The target was a DUF393 domain-containing protein from Betaproteobacteria.

Target sequence: MSTTDTTASTVLYDGSCPLCTLEINQYKKITPDGKINWVDVSAAEFVPPMGQSKEALMQRFHVIKPNGDLVSGAAAFVHVWEQLPGWSRLASVAKFPGALDVMDFGYDKFLKIRPKIQNLFKKTPCA

Starting antibody Fv: VH: EVQLVQSGAEVKKPGESLKISCKGSGYTRDGPYIGWVRQMPGKGLEWMGIITVDDSDTRYSPSFQGQVTISADKSITTAYLQWSSLKASDTAMYYCARIGFLGREMYWGQGTLVTVSS VL: DIVMTQTPLSSPVTLGQPASISCRSSQSLVLFDGRILLSWLQQRPGQPPRLLIYDASNRASGVPDRFSGSGAGTDFTLKISRVEAEDVGVYYCMQLLQAPGTFGGGTKVEIK

Structure prediction before any mutation:
Amino acid sequence: MSTTDTTASTVLYDGSCPLCTLEINQYKKITPDGKINWVDVSAAEFVPPMGQSKEALMQRFHVIKPNGDLVSGAAAFVHVWEQLPGWSRLASVAKFPGALDVMDFGYDKFLKIRPKIQNLFKKTPCA
Amino acid sequence: EVQLVQSGAEVKKPGESLKISCKGSGYTRDGPYIGWVRQMPGKGLEWMGIITVDDSDTRYSPSFQGQVTISADKSITTAYLQWSSLKASDTAMYYCARIGFLGREMYWGQGTLVTVSS
Amino acid sequence: DIVMTQTPLSSPVTLGQPASISCRSSQSLVLFDGRILLSWLQQRPGQPPRLLIYDASNRASGVPDRFSGSGAGTDFTLKISRVEAEDVGVYYCMQLLQAPGTFGGGTKVEIK
Repeated sequence: MSTTDTTASTVLYDGSCPLCTLEINQYKKITPDGKINWVDVSAAEFVPPMGQSKEALMQRFHVIKPNGDLVSGAAAFVHVWEQLPGWSRLASVAKFPGALDVMDFGYDKFLKIRPKIQNLFKKTPCA
Repeated sequence: EVQLVQSGAEVKKPGESLKISCKGSGYTRDGPYIGWVRQMPGKGLEWMGIITVDDSDTRYSPSFQGQVTISADKSITTAYLQWSSLKASDTAMYYCARIGFLGREMYWGQGTLVTVSS
Repeated sequence: DIVMTQTPLSSPVTLGQPASISCRSSQSLVLFDGRILLSWLQQRPGQPPRLLIYDASNRASGVPDRFSGSGAGTDFTLKISRVEAEDVGVYYCMQLLQAPGTFGGGTKVEIK
């Protein structure tokens, strides 16, 4: 089904990342239908939009706002939270001066260790 | 708000090098991309290539790959179009354009006329 | 590469009458979220191009409502409901699905 709602946000996430997928699935459960378009950029059929690479989109969390702007990192999470029932208070806290910079710093540190965390999951024996 | 100011007109001889510039202002937080477009006298528009200013990722249209160099200087928000050896057939108007994500906004420079003649 | 084919090459129009410009792409311009990455540009004589229509049918800011875009997949149309003197110029369709993009050959609109 093609979406024609240009007022909806589009979330670009890495579906091959187990940690990312868990978070996105929780957001999907509480998101009103049609409010957010969820796009897995790791999917084989995914074609990157103009000016972006598949690798760049997979390295950080990205959101396309209804106006067409692309945001990433902390700003992208805040944009999503503003649209989730009960999460908008968290988004409001992120608007304090300097909050986004602190959140981006923490997110950048997480991104540097994410491959190690995922490798630990791969090394754990499957029953 | 978003403004693109290009360097001035150039008159050159074949074989000379040239680097023209496109300085932007008013960009959003995530890096915009700048494209270069050629318009030969009396002809249509042709994309030459595009660069993402933040990470210098460049993509050329096939007919311009290897013919020109597109680069950027993020510290001064400027994109460049460069020839190592101009030909008379490079005589054209050259536009830079800032293209918003998914093409929802576009801003164009005023154009740089390049004339290459012996 | 995506090829954009634009017709007619020239569209002389009586002032106040409609004009219609066609554009065809060699492949679908539909993005993963259903958006159609087809734009229409206007270039008035002696001026840089300007964006008229994005996503096949959405008017850019400041564009009069006499301009409308339509189409799906590979076949697109720009219509000017009543041509005014200021509408003289060359109109281009442009695909944005594959960077850096591709222009159609252009359609000159002129008053006859």

All structures and binding effects here were computed rather than measured, and they may be mistaken.

The first mutant carried H:G100N (H: and L: mark the binder's heavy and light chains, each numbered sequentially; target residues have no prefix). H:Gly100, in CDR-H3, had no stable contact with the target. The mutant was predicted to bind more avidly than the starting design and became the incumbent, the design on which further substitutions were made. H:Asn100 hydrogen-bonded to Asp69 and the Asn67 backbone and lay against Gly68 and Asp69, while H:Phe101 and H:Leu102 gained backbone hydrogen bonds with Gly68. At Gly51, a bond from H:Arg59 replaced contacts from H:Thr52 and H:Tyr33. The small amide probably helped align the loop along the target's strand.

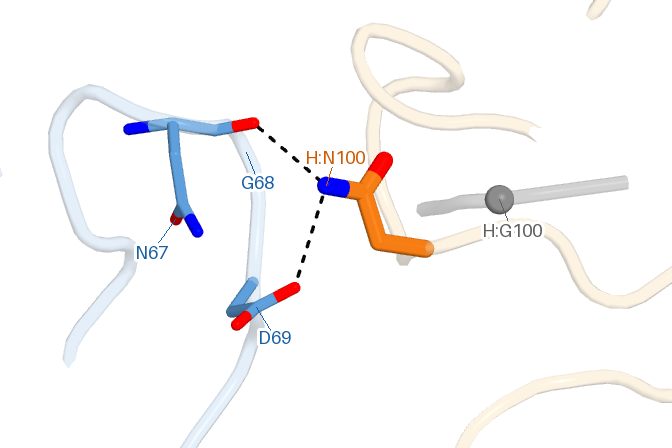
H:G100N beside Asn67, Gly68 and Asp69, with the old residue in gray, the new in orange and the target's residues in blue. These views use one predicted model apiece and draw its polar contacts as dashes; the description keeps to bonds found in a majority of the models.

H:N100Y exchanged that asparagine, with its contacts from Asn67 to Asp69, for an aromatic residue. The prediction marked it as strongly affinity-reducing, and the asparagine stayed. No reliable pose emerged, so it could only be inferred that the ring was too bulky or could not reproduce the amide's hydrogen bonds.

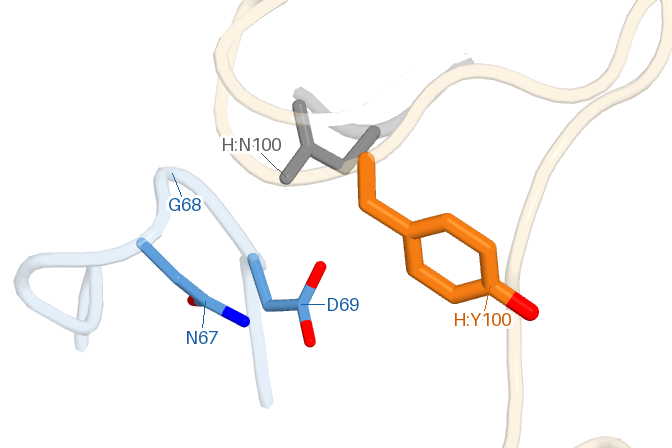
H:N100Y laid onto the earlier design's pose, near Asn67, Gly68 and Asp69.

H:Y33Q replaced a CDR-H1 tyrosine that rested on Met50 and hydrogen-bonded to Gln52. Here the substitution kept predicted binding steady, and the incumbent stood. H:Gln33 bonded to the Met50 backbone instead, which may have offset the lost contacts.

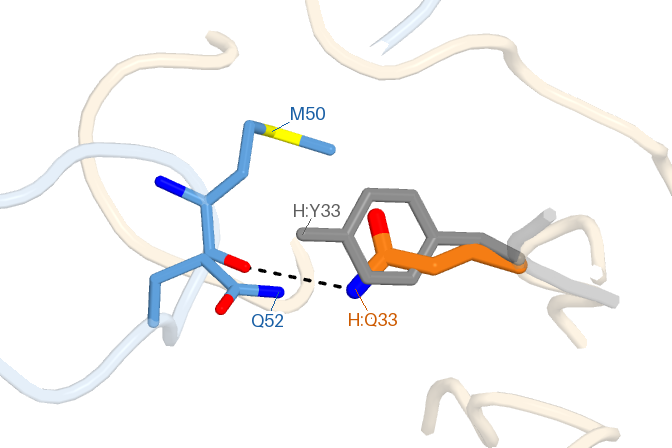
H:Y33Q with Met50 and Gln52.

H:L102Q altered a CDR-H3 leucine that lay against Ile64 and Gly68 and shared a backbone hydrogen bond with the latter. Under this substitution, computed affinity went down sharply, and the leucine was kept. The mutant could not be placed on the target with confidence. Glutamine is similar in size but polar, so it likely made a poor partner for the hydrophobic Ile64.

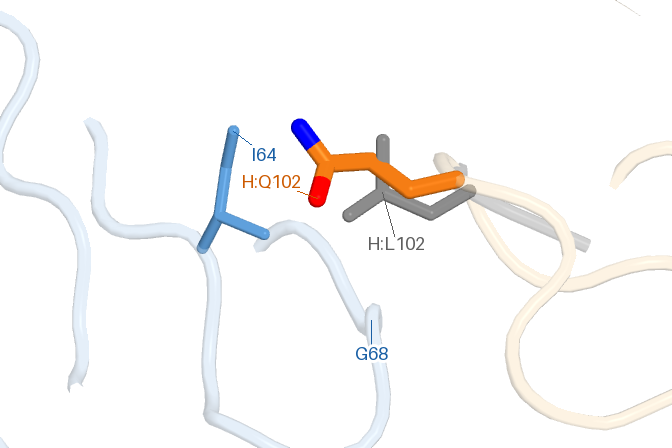
H:L102Q with Ile64 and Gly68.

H:G31I added a branched side chain in CDR-H1, where glycine had made no lasting contact. What it did, basically, was boost predicted binding, and this mutant became the incumbent. H:Ile31 nestled against Leu70 and formed a backbone hydrogen bond with it, while H:Asp30 came to rest on Asp69. Hydrophobic contact and a less flexible backbone plausibly helped CDR-H1 settle on the strand that CDR-H3 already held.

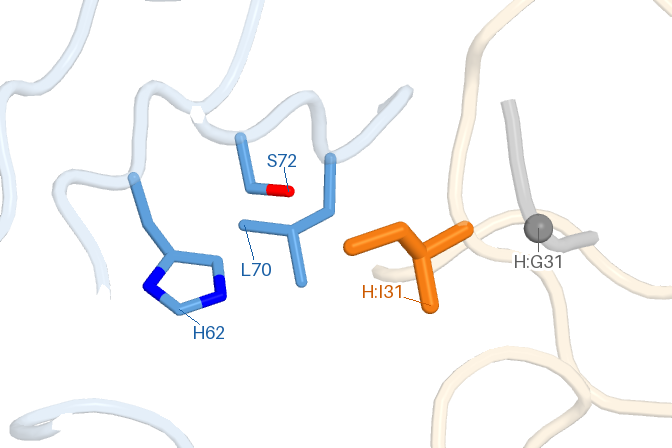
H:G31I with His62, Leu70 and Ser72.

H:I31P put proline in place of that isoleucine, the packing and hydrogen-bonding partner of Leu70. The proline form was expected to grip the target less tightly and was set aside. H:Pro31 had no persistent contact, although L:Arg35 gained a hydrogen bond to Thr10. Proline lacks a backbone NH and restricts the chain's shape, either of which could have prevented pairing with Leu70. Stiffness alone was apparently not enough.

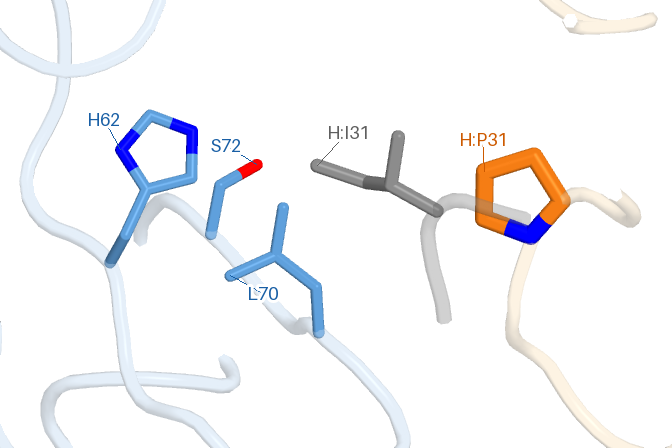
H:I31P with His62, Leu70 and Ser72.

H:R59Y changed a CDR-H2 arginine that touched Gly51 and hydrogen-bonded to its backbone. The mutant was predicted to bind about as avidly as the incumbent and was not adopted. H:Tyr59 made the same contacts, suggesting that a hydroxyl could stand in for the charged group.

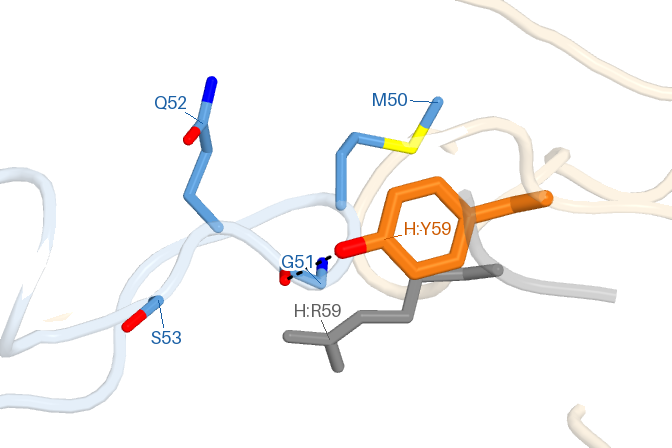
H:R59Y with Met50, Gly51, Gln52 and Ser53.

H:F101N removed a CDR-H3 ring that sat among Pro49, Gln52, Ile64 and Leu70, at a position whose backbone bonded to Gly68. The computed verdict was severely affinity-reducing, so the phenylalanine remained. Modelling gave no trustworthy arrangement of the complex. A small polar amide presumably could not fill the largely hydrophobic space between the target's loop and strands.

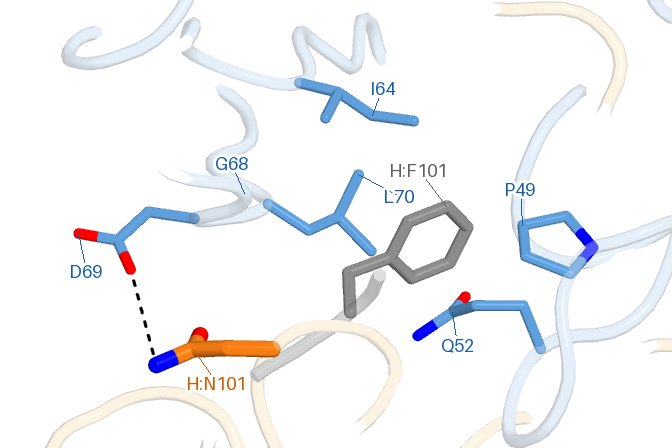
H:F101N with Pro49, Gln52, Ile64, Gly68, Asp69 and Leu70.

L:D33S took a negative charge from CDR-L1, where the aspartate had no regular partner on the target. Here modelled binding stayed level, leaving the incumbent in place. L:Ser33 found no partner either, so the position seemed to contribute little.

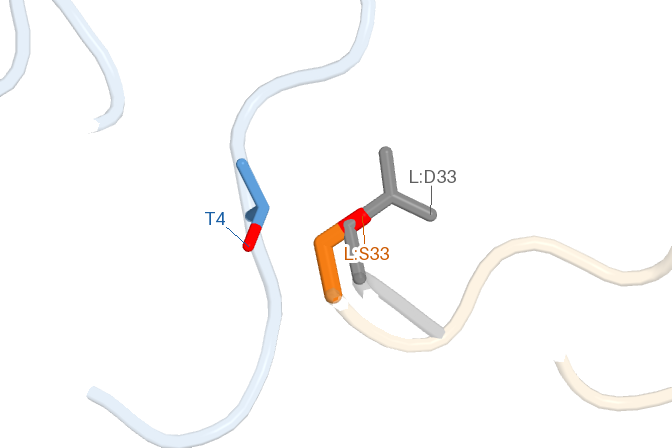
L:D33S near Thr4.

L:L31E introduced a charge at a CDR-L1 leucine that leaned on Pro49. Under this substitution, predicted affinity held steady, and the incumbent was retained. L:Glu31 only grazed Thr3. H:Phe101 traded Gln52 for Leu57, L:Leu97 lost its backbone bond with Met50, H:Arg104 bonded to the Thr3 backbone, and L:Asp33 met Ser2. These gains and losses may have cancelled out.

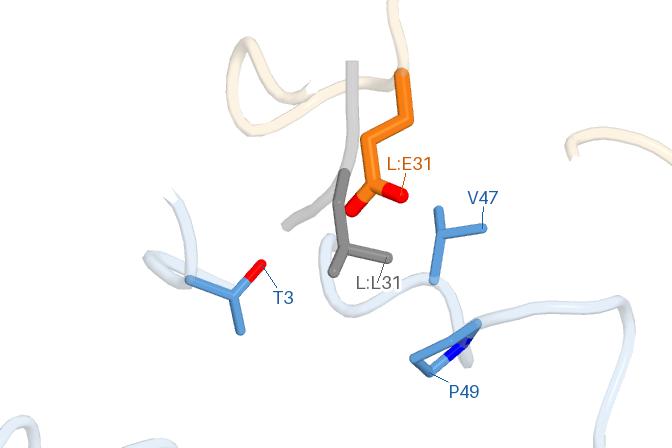
L:L31E with Thr3, Val47 and Pro49.

H:R104M replaced a CDR-H3 arginine that hydrogen-bonded to the Pro66 backbone and touched Asn67. Its effect, in short, was to boost computed binding, making this mutant the incumbent. H:Met104 gave up the hydrogen bond and lay against Asn67 and Gly68. A flexible, uncharged side chain may have fitted this turn with a smaller cost for shedding water, though the contacts alone did not establish that.

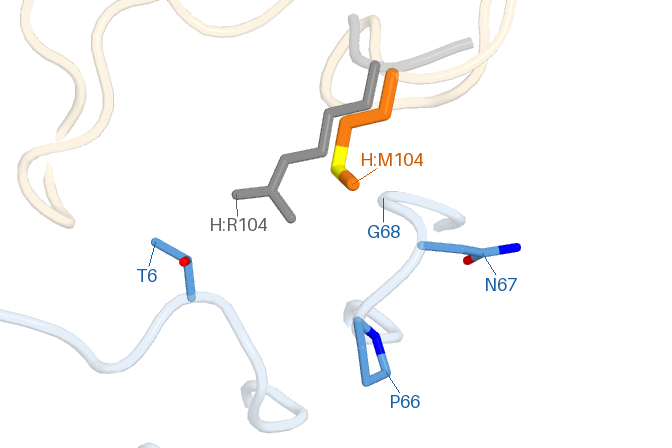
H:R104M with Thr6, Pro66, Asn67 and Gly68.

L:A99N enlarged a CDR-L3 alanine that abutted Met50. The asparagine form was predicted to grip the target about as tightly and was not carried forward. L:Asn99 merely brushed Met50 and Gly51, but L:Leu96 gained a backbone hydrogen bond with Met50, perhaps compensating for the looser packing.

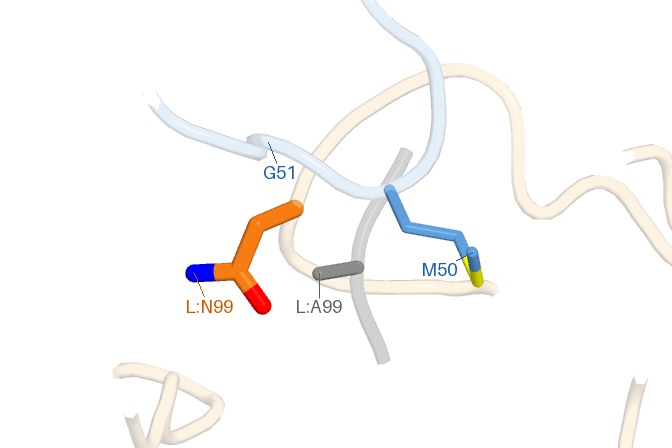
L:A99N with Met50 and Gly51.

H:D54S shortened a CDR-H2 aspartate that hydrogen-bonded to His62. The mutant was expected to bind much as the incumbent did, and the aspartate stayed. H:Ser54 bonded to Gln52 instead, H:Tyr33 bonded to the Pro49 backbone, and H:Arg29 lost its salt bridge with Asp104. This looked like an even exchange of polar contacts.

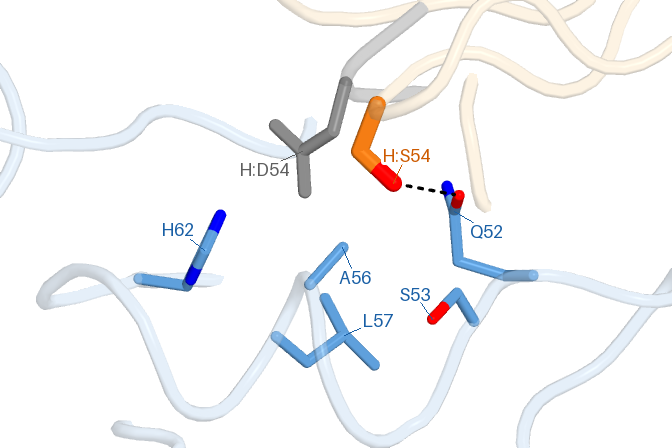
H:D54S with Gln52, Ser53, Ala56, Leu57 and His62.

L:P100D swapped out a CDR-L3 proline that only skimmed Met50. The prediction marked it as affinity-neutral, so the incumbent was unchanged. L:Asp100 made no consistent contact. H:Ile50 and L:Leu96 stopped packing against Met50, and H:Arg59 lost its bond to Gly51. In possible compensation, L:Leu96 gained a backbone bond with Met50 and H:Phe101 reached Leu57.

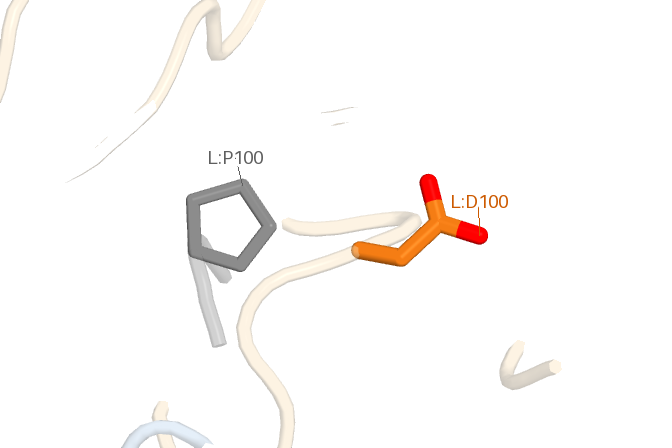
L:P100D with the old binder laid onto the new pose and no target residue close enough to draw.

L:L96W placed a large aromatic residue in CDR-L3, where leucine had pressed against Met50. Here predicted binding remained about the same, and the leucine was kept. H:Trp96 also lay on Met50, while H:Ile50 lost that contact and L:Arg35 bonded to the Pro66 backbone. The site seemed to accept extra bulk without rewarding it.

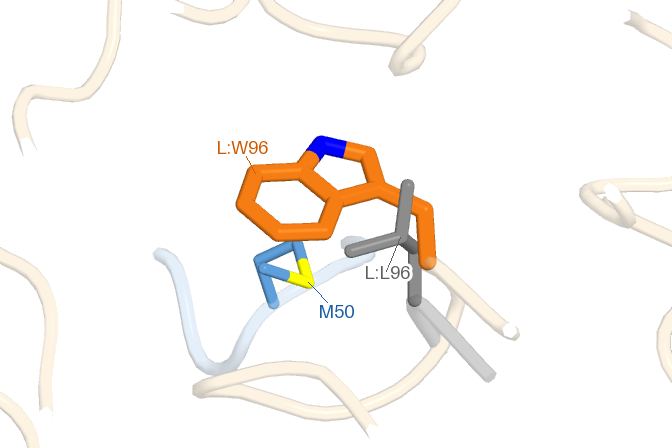
L:L96W with Met50.

The best design overall was H:G31I/H:G100N/H:R104M. It was predicted to bind far better than the start, with moderate confidence in its modelled interface.

Final sequence: VH: EVQLVQSGAEVKKPGESLKISCKGSGYTRDIPYIGWVRQMPGKGLEWMGIITVDDSDTRYSPSFQGQVTISADKSITTAYLQWSSLKASDTAMYYCARINFLGMEMYWGQGTLVTVSS VL: DIVMTQTPLSSPVTLGQPASISCRSSQSLVLFDGRILLSWLQQRPGQPPRLLIYDASNRASGVPDRFSGSGAGTDFTLKISRVEAEDVGVYYCMQLLQAPGTFGGGTKVEIK

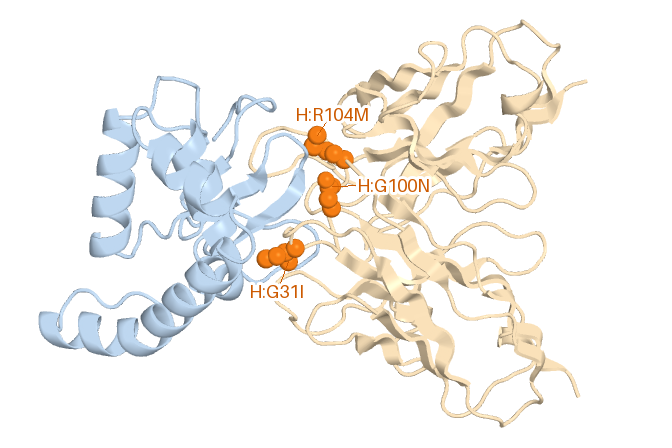
The whole final complex, with the target in pale blue, the binder in pale orange and the side chains that differ from the start as orange spheres.

The predictions favored a binder that followed the target from Asn67 to Leu70, combining backbone hydrogen bonds with hydrophobic cover for Ile64 and Leu70. CDR-H3 appeared to carry most of this, with a compact hydrogen-bonding amide at H:100, an aromatic ring at H:101, an aliphatic side chain at H:102 and methionine rather than arginine at H:104. CDR-H1 extended the contact when H:31 was hydrophobic and able to pair its backbone with Leu70.

Around the Pro49 to Gln52 loop, the substitutions tried at H:33, H:54, H:59, L:31, L:96, L:99 and L:100 were each tolerated without predicted gain. What the predictions disfavored was proline or glycine at H:31, glycine at H:100 and, above all, a bulky ring at H:100 or a polar amide at H:101 or H:102.